# Mutating a nanobody against a nuclear transport factor 2 family protein

The target was a nuclear transport factor 2 family protein from the Sinorhizobium/Ensifer group.

Target sequence: MVAVVEQFFAAINDRRIHDVLKAFLCGAVVNDQLTEYEGYDAIAAWLRRDLFDQHASIVAVQHTVRATGVVSMVEMTGDFAGLGLPEPLVLSWYFSIANGSIDQLVILRTAL

Starting nanobody (numbered sequentially along the chain): EVQLVESGGGLVQAGGSLRLSCVASGIDVSDDVMAWYRQPPGNERDWVATIFEDLTPYADSVKGRFTVSRDNAKNTLYLQMNSLEPEDTATYYCWDFRSRIWGQGTLVTVSS

Folding the sequences together gives this model.
């Protein structure tokens, strides 16, 4: 499970959008602080608008493995200082993983 | 068909305790990412605590005072609230990230 998550973050940092989308199951949901993006088209729009256009760079500081997924503590940098957000932005990314693919991703502004 | 039902709210004096329950029906919530949120009067919903398996992060404002737990046999999420403060006054909501439903909420009023 950790390898899936690390490849996912590497693909985001490289702006390899097709590799990012391939990590998701069809019909997967991303919940970014209570805003939801369901399916490939919505997730692609979220990636472009909220990550790529913000020049986001992700460093996973810690992974916590559980039976059904991974929780990653992430430090994110990008164009967020102009939005009144801290830099680096510390987030917890909750990956629910089924058969090597992400079926749900939940992102919260929390420390573990 | 899918429901989350919160209960246990009420009026309590500062320094008091309450235990909230969130009973789920129509779904099995074992292994789900679930959370408690609260909405103070006239404000947006704020994150309180998350549970994913045995991982239970808390908002800084409640850390050390609130405890989230889950009884999978009863399909129920709990929030134990100790050392309550007037600033904890809010409608408390249970949220299940997989089914993407809210409960109706339970009102907690903390008087000084």
């Amino acid at each position: 499970m950790v390898a899936v998550v690390e490849q996912f973050f590497a693909a985001i940092n490289d702006r390899r959008i097709h590799d990012v989308l391939k990590a998701f199951l069809c019909g997967a949901v991303v919940n970014d602080q209570l805003t939801e993006y369901e399916g490939y088209d919505a997730i692609a729009a979220w990636l472009r608008r909220d990550l790529f256009d913000q020049h986001a760079s992700i460093v996973a500081v810690q992974h916590t493995v559980r039976a059904t997924g991974v929780v990653s503590m992430v430090e994110m940098t990008g164009d967020f200082a102009g939005l009144g957000l801290p830099e680096p932005l510390v987030l917890s990314w909750y990956f629910s993983i089924a058969n090597g693919s992400i079926d749900q991703l939940v992102i919260l502004r929390t420390a573990l | 068909e899918v429901q989350l039902v919160e209960s246990g709210g009420g009026l309590v004096q500062a320094g008091g305790s309450l235990r909230l329950s969130c009973v789920a029906s129509g779904i099995d919530v074992s292994d789900d990412v679930m959370a408690w949120y609260r909405q103070p009067p006239g404000n947006e919903r704020d994150w309180v605590a998350t549970i994913f398996e045995d991982l239970t992060p808390y908002a800084d404002s409640v850390k050390g005072r609130f405890t989230v737990s889950r009884d999978n046999a009863k399909n129920t999420l709990y929030l134990q609230m100790n050392s309550l403060e007037p600033e904890d006054t809010a409608t408390y909501y249970c949220w299940d990230f997989r089914s993407r439903i809210w409960g109706q909420g339970t009102l907690v009023t903390v008087s000084s």

All structures and binding changes here came from computational prediction, and none was measured.

## 1. E53→V

The first mutation was E53→V, in the binder's CDR2 loop. The glutamate rested against target R66 and A67 and hydrogen-bonded to T68 and to the backbone of A67 and T68. The change was predicted to hurt binding, so the starting design remained the incumbent, the best so far. The mutant could not be placed reliably on the target, perhaps because a valine side chain cannot form hydrogen bonds.

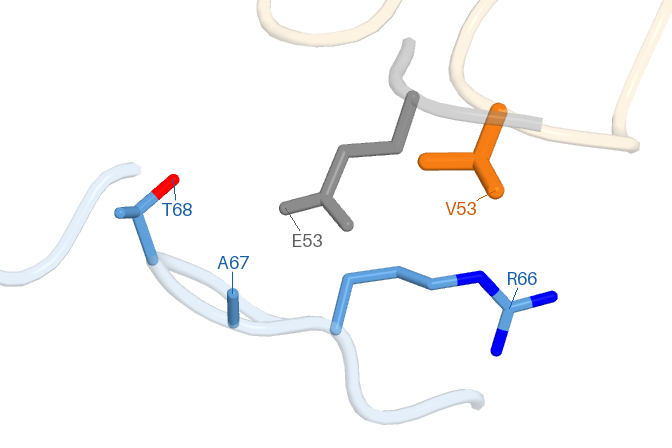
E53→V beside target R66, A67 and T68, with the old side chain gray, the new one orange and target residues blue. These views use one predicted model apiece and draw its polar contacts as dashes; only those that persist from model to model count as bonds in the text.

## 2. D54→E

Next door, binder D54 formed a salt bridge with target R66. The D54→E mutant, set against the incumbent, was a weaker predicted binder and was dropped. Its position on the target was uncertain. Glutamate keeps the charge but adds a carbon, which suggested that reach mattered as well as charge.

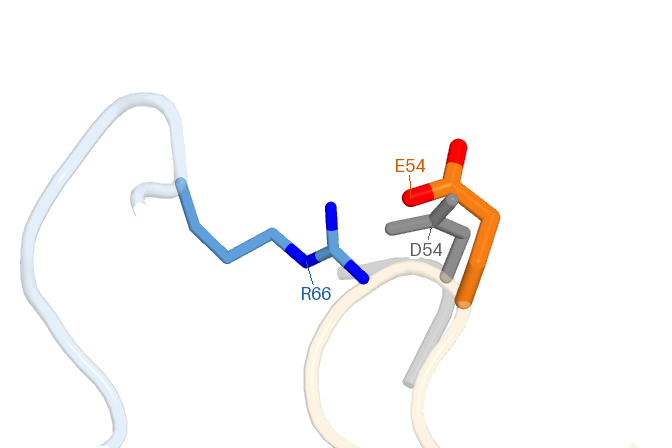
D54→E beside target R66.

## 3. D31→G

D31→G removed a CDR1 side chain that lay against target T68. The mutant was expected to bind about as well as the incumbent, which stayed in place. Glycine only grazed T68, so the original contact probably contributed little.

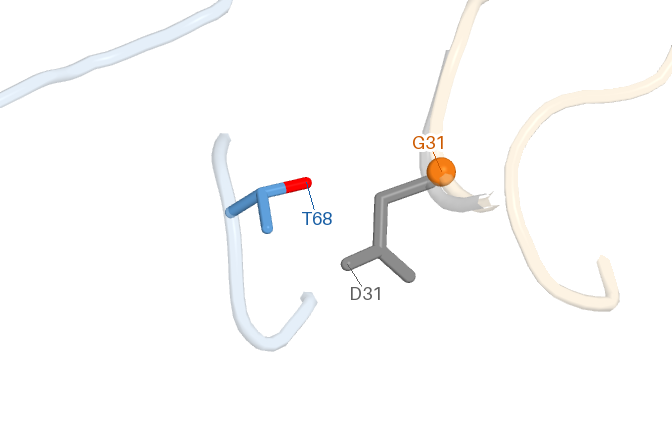
D31→G beside target T68.

## 4. L55→K

Then came L55→K, in CDR2, where leucine nestled against target T64, R66 and V71. It was predicted to hurt binding badly and was discarded. No trustworthy complex emerged. Lysine would bring a positive charge close to R66 and the nonpolar V71, a likely mismatch with both.

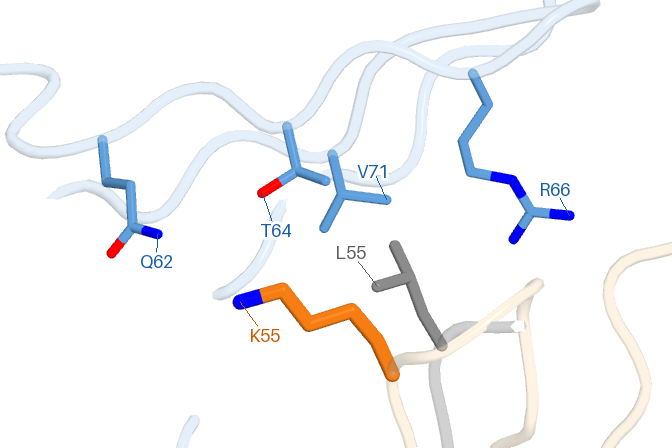
L55→K with target Q62, T64, R66 and V71.

## 5. W95→L

Binder W95, at the base of CDR3, leaned on target L34. The W95→L mutant was a far stronger predicted binder and became the new incumbent. Yet leucine hardly reached L34, so its own contacts did not explain the gain. Possibly the smaller side chain let its neighbors settle: binder F97, already touching target N31 and V106, now also met L34 and L108.

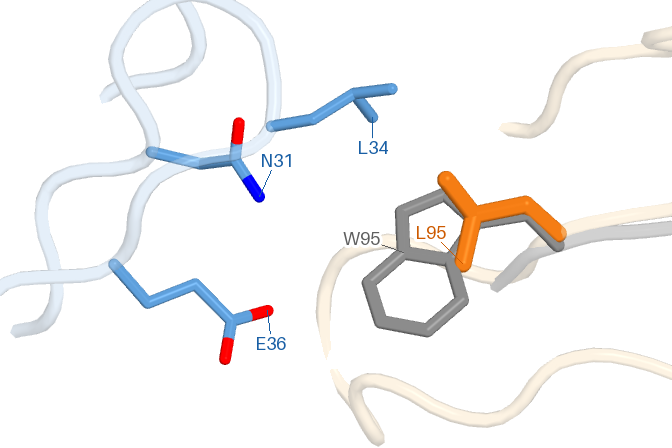
W95→L with target N31, L34 and E36.

## 6. R98→P

R98→P replaced a CDR3 arginine that hydrogen-bonded to target S96 and formed a salt bridge with D103. The mutant was expected to bind much less tightly than the incumbent and was set aside. Proline made neither bond and only brushed target Q104, while binder F97 lost contact with target L108. Beyond removing the charge, proline's rigid ring may have distorted the loop.

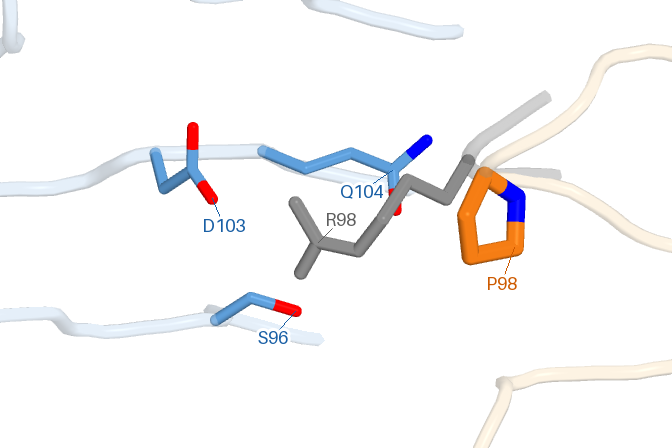
R98→P with target S96, D103 and Q104.

## 7. E53→V with L95 in place

E53→V returned, this time on the design carrying L95. Here the glutamate lay against target R66 and still hydrogen-bonded to T68 and the backbone of A67 and T68. The mutation was again predicted to hurt binding, and E53 stayed. Valine kept the contact with R66 but none of the hydrogen bonds, pointing to those bonds as the glutamate's main contribution.

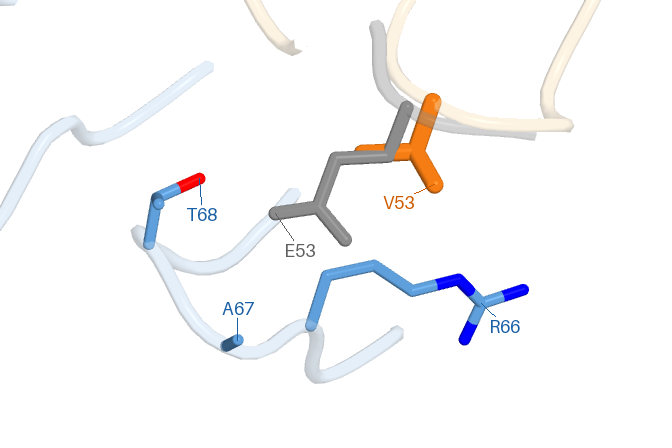
E53→V with target R66, A67 and T68.

## 8. F97→A

In CDR3, binder F97 sat among target N31, L34, V106 and L108, while its backbone hydrogen-bonded to Q104. Against the incumbent, the F97→A mutant was a far weaker predicted binder and went no further. It had no dependable binding position. Trading the ring for a methyl group probably left this largely hydrophobic patch unfilled.

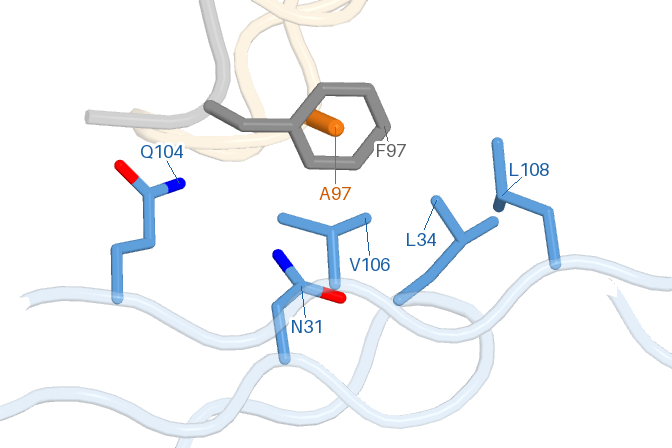
F97→A with target N31, L34, Q104, V106 and L108.

## 9. D31→S

D31→S put a small polar residue where the binder's aspartate touched target T68. The mutant was expected to bind about as tightly as the incumbent and was not adopted. Serine made no lasting contact with the target. Together with the glycine result, this suggested a peripheral position that did not need its charge.

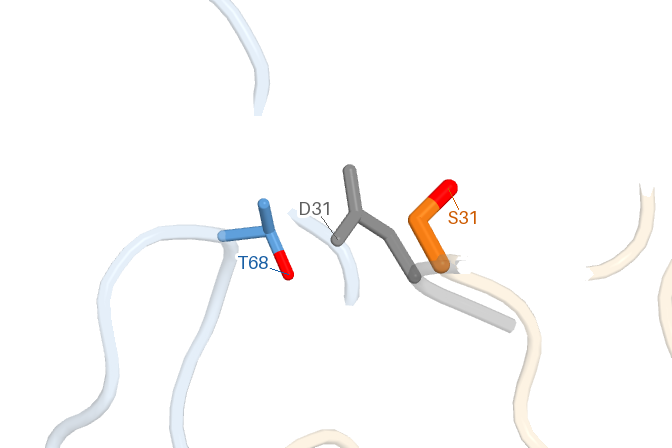
D31→S beside target T68.

## 10. R100→W

Next was R100→W, in CDR3, where arginine lay along target E36 and formed salt bridges with E36 and E38. Predicted binding hardly changed, and the incumbent kept its arginine. Tryptophan gave up the salt bridges but spread over target N31, L34 and E36. The added packing may have offset the lost charge pairs, or those pairs may have been worth little.

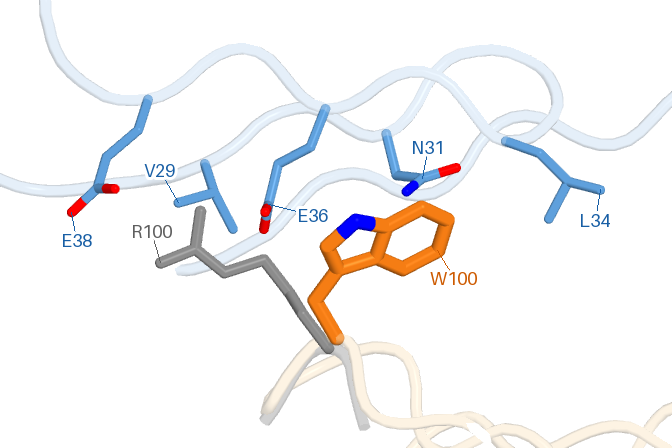
R100→W with target V29, N31, L34, E36 and E38.

## 11. R98→H

R98→H revisited the binder arginine that bonded to target S96 and D103. The mutant was a weaker predicted binder than the incumbent and was rejected. Histidine came only just within reach of target D103 and Q104. Being shorter and mostly uncharged, it probably could not stand in for arginine, though it cost less than proline, which also constrains the backbone.

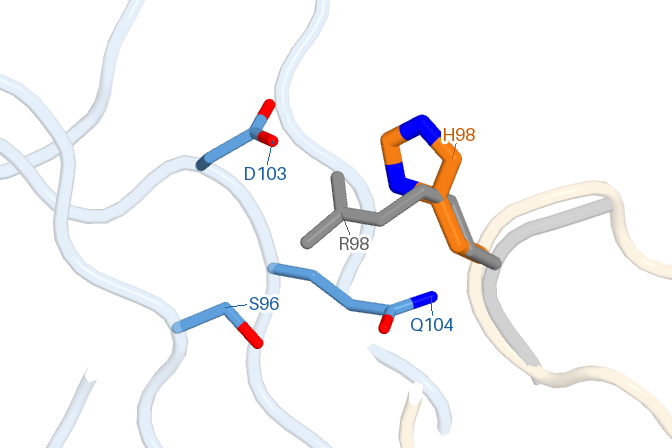
R98→H with target S96, D103 and Q104.

## 12. L55→V

L55→V shortened the CDR2 side chain that contacted target T64, R66 and V71. The mutant was expected to bind more tightly and took over as incumbent, carrying both L95 and V55. Valine held on to R66 and V71 but left T64, so the gain did not come from new contacts. Read alongside the lysine result, it suggested that a compact, nonpolar side chain suited this spot.

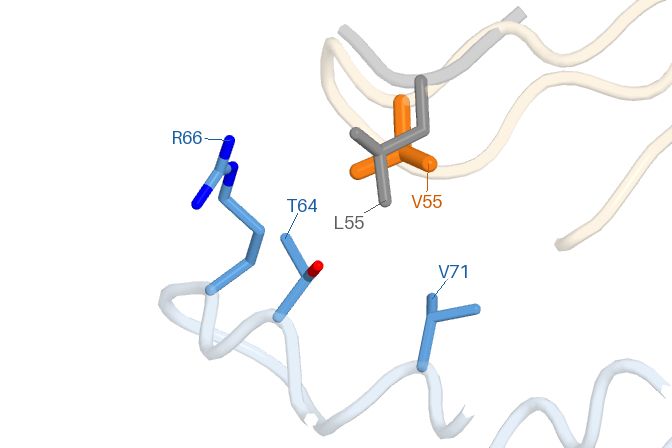
L55→V with target T64, R66 and V71.

## 13. L95→W

L95→W restored the original tryptophan where the binder's leucine only skimmed target L34. It was predicted to hurt binding greatly, so L95 stayed. Tryptophan regained the contact with L34, but touching more of the target did not mean a better design. The result mirrored mutant 5 and fitted the idea that the large ring hindered the surrounding interface.

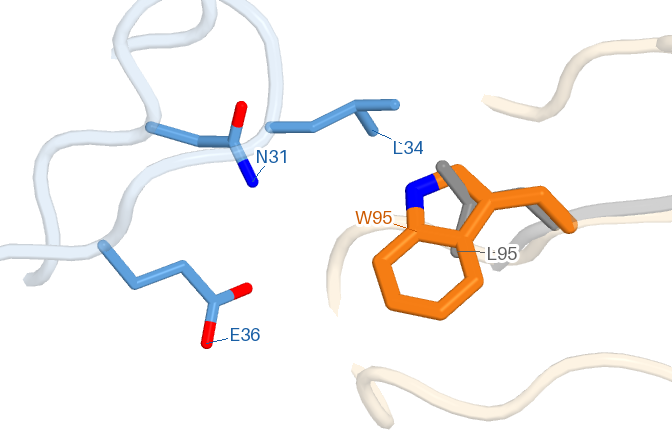
L95→W with target N31, L34 and E36.

## 14. F52→I

Binder F52, in CDR2, lay across target T68, G69, V71 and Y94. The F52→I mutant, compared with the incumbent, was a much weaker predicted binder and was abandoned. How it would sit on the target was unclear. A flat ring can lie close over a glycine and against a tyrosine, which branched isoleucine probably could not do.

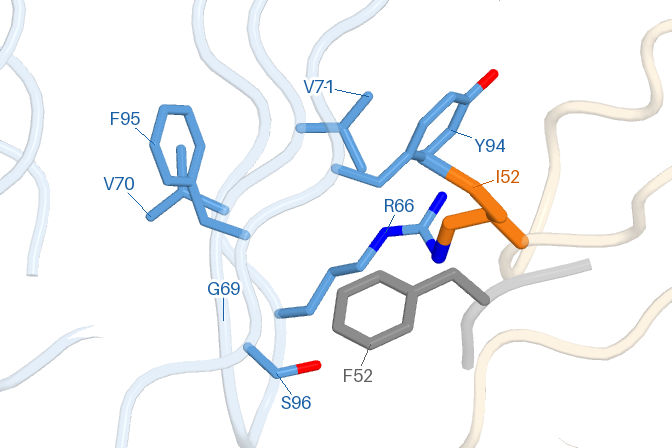
F52→I with target R66, G69, V70, V71, Y94, F95 and S96.

## 15. F97→I

F97→I placed an aliphatic side chain where the binder's phenylalanine met target N31, L34, V106 and L108, with its backbone bonded to Q104. The mutant was expected to bind far less tightly, and the incumbent stood. As with alanine, no convincing complex was found. Hydrophobicity alone seemed insufficient, and the ring's size and shape probably mattered.

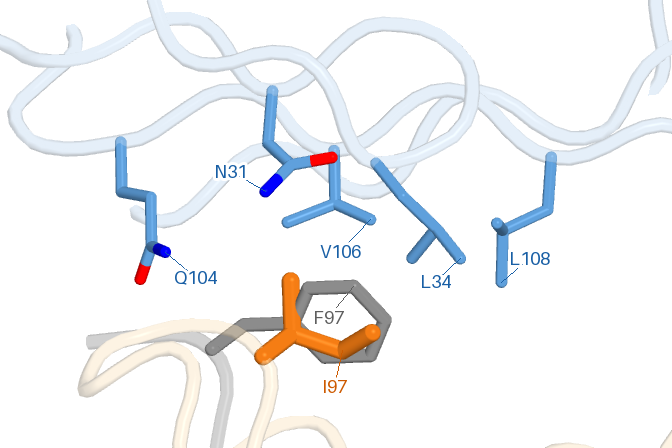
F97→I with target N31, L34, Q104, V106 and L108.

## 16. P57→D

P57→D changed a CDR2 proline that rested on target L112. It was predicted to help binding, and the mutant became the incumbent. Aspartate made only glancing contact with target S92, Y94 and T110, and binder R100 lost a contact with target V29. These changes did not account for the gain, though removing proline may have let the backbone relax.

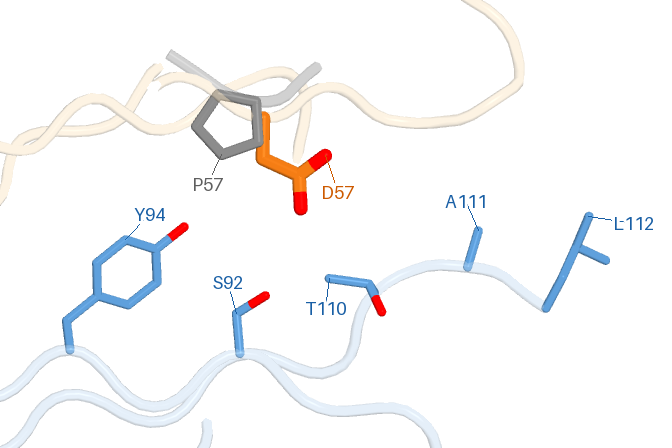
P57→D with target S92, Y94, T110, A111 and L112.

## The final design

The best design was W95→L + L55→V + P57→D. It was predicted to bind far better than the starting nanobody, and its interface was modelled with confidence.

Final sequence: EVQLVESGGGLVQAGGSLRLSCVASGIDVSDDVMAWYRQPPGNERDWVATIFEDVTDYADSVKGRFTVSRDNAKNTLYLQMNSLEPEDTATYYCLDFRSRIWGQGTLVTVSS

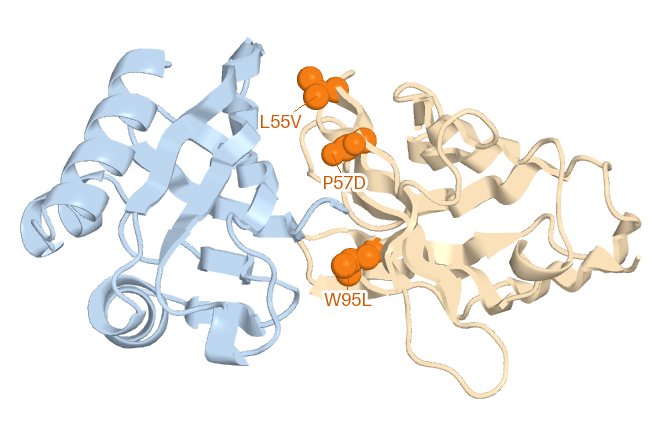
The whole final complex, with the target pale blue, the binder pale orange and the side chains that differ from the start as orange spheres.

## What this target wanted from a binder

The predictions favored two aromatic anchors on the target's strands: binder F52 over target G69, V71 and Y94, and binder F97 against target N31, L34, V106 and L108. Every aliphatic replacement tried at these positions was very costly. Binder V33, Y37, T50 and W102 added packing nearby but were never mutated.

Around the anchors, the predictions favored specific polar partners. Binder E53 hydrogen-bonded to the target's A67–T68 loop, D54 paired with target R66, and R98 paired with target D103. Losing those bonds was unfavorable, as was lengthening D54 to glutamate.

Elsewhere in the binder, the predictions preferred leucine to tryptophan at 95, a compact nonpolar valine at 55 and aspartate to proline at 57. Position 31 tolerated glycine or serine, and position 100 accepted either arginine or tryptophan. The choices most strongly disfavored were loss of either anchoring ring, lysine at 55, tryptophan at 95 and proline at 98.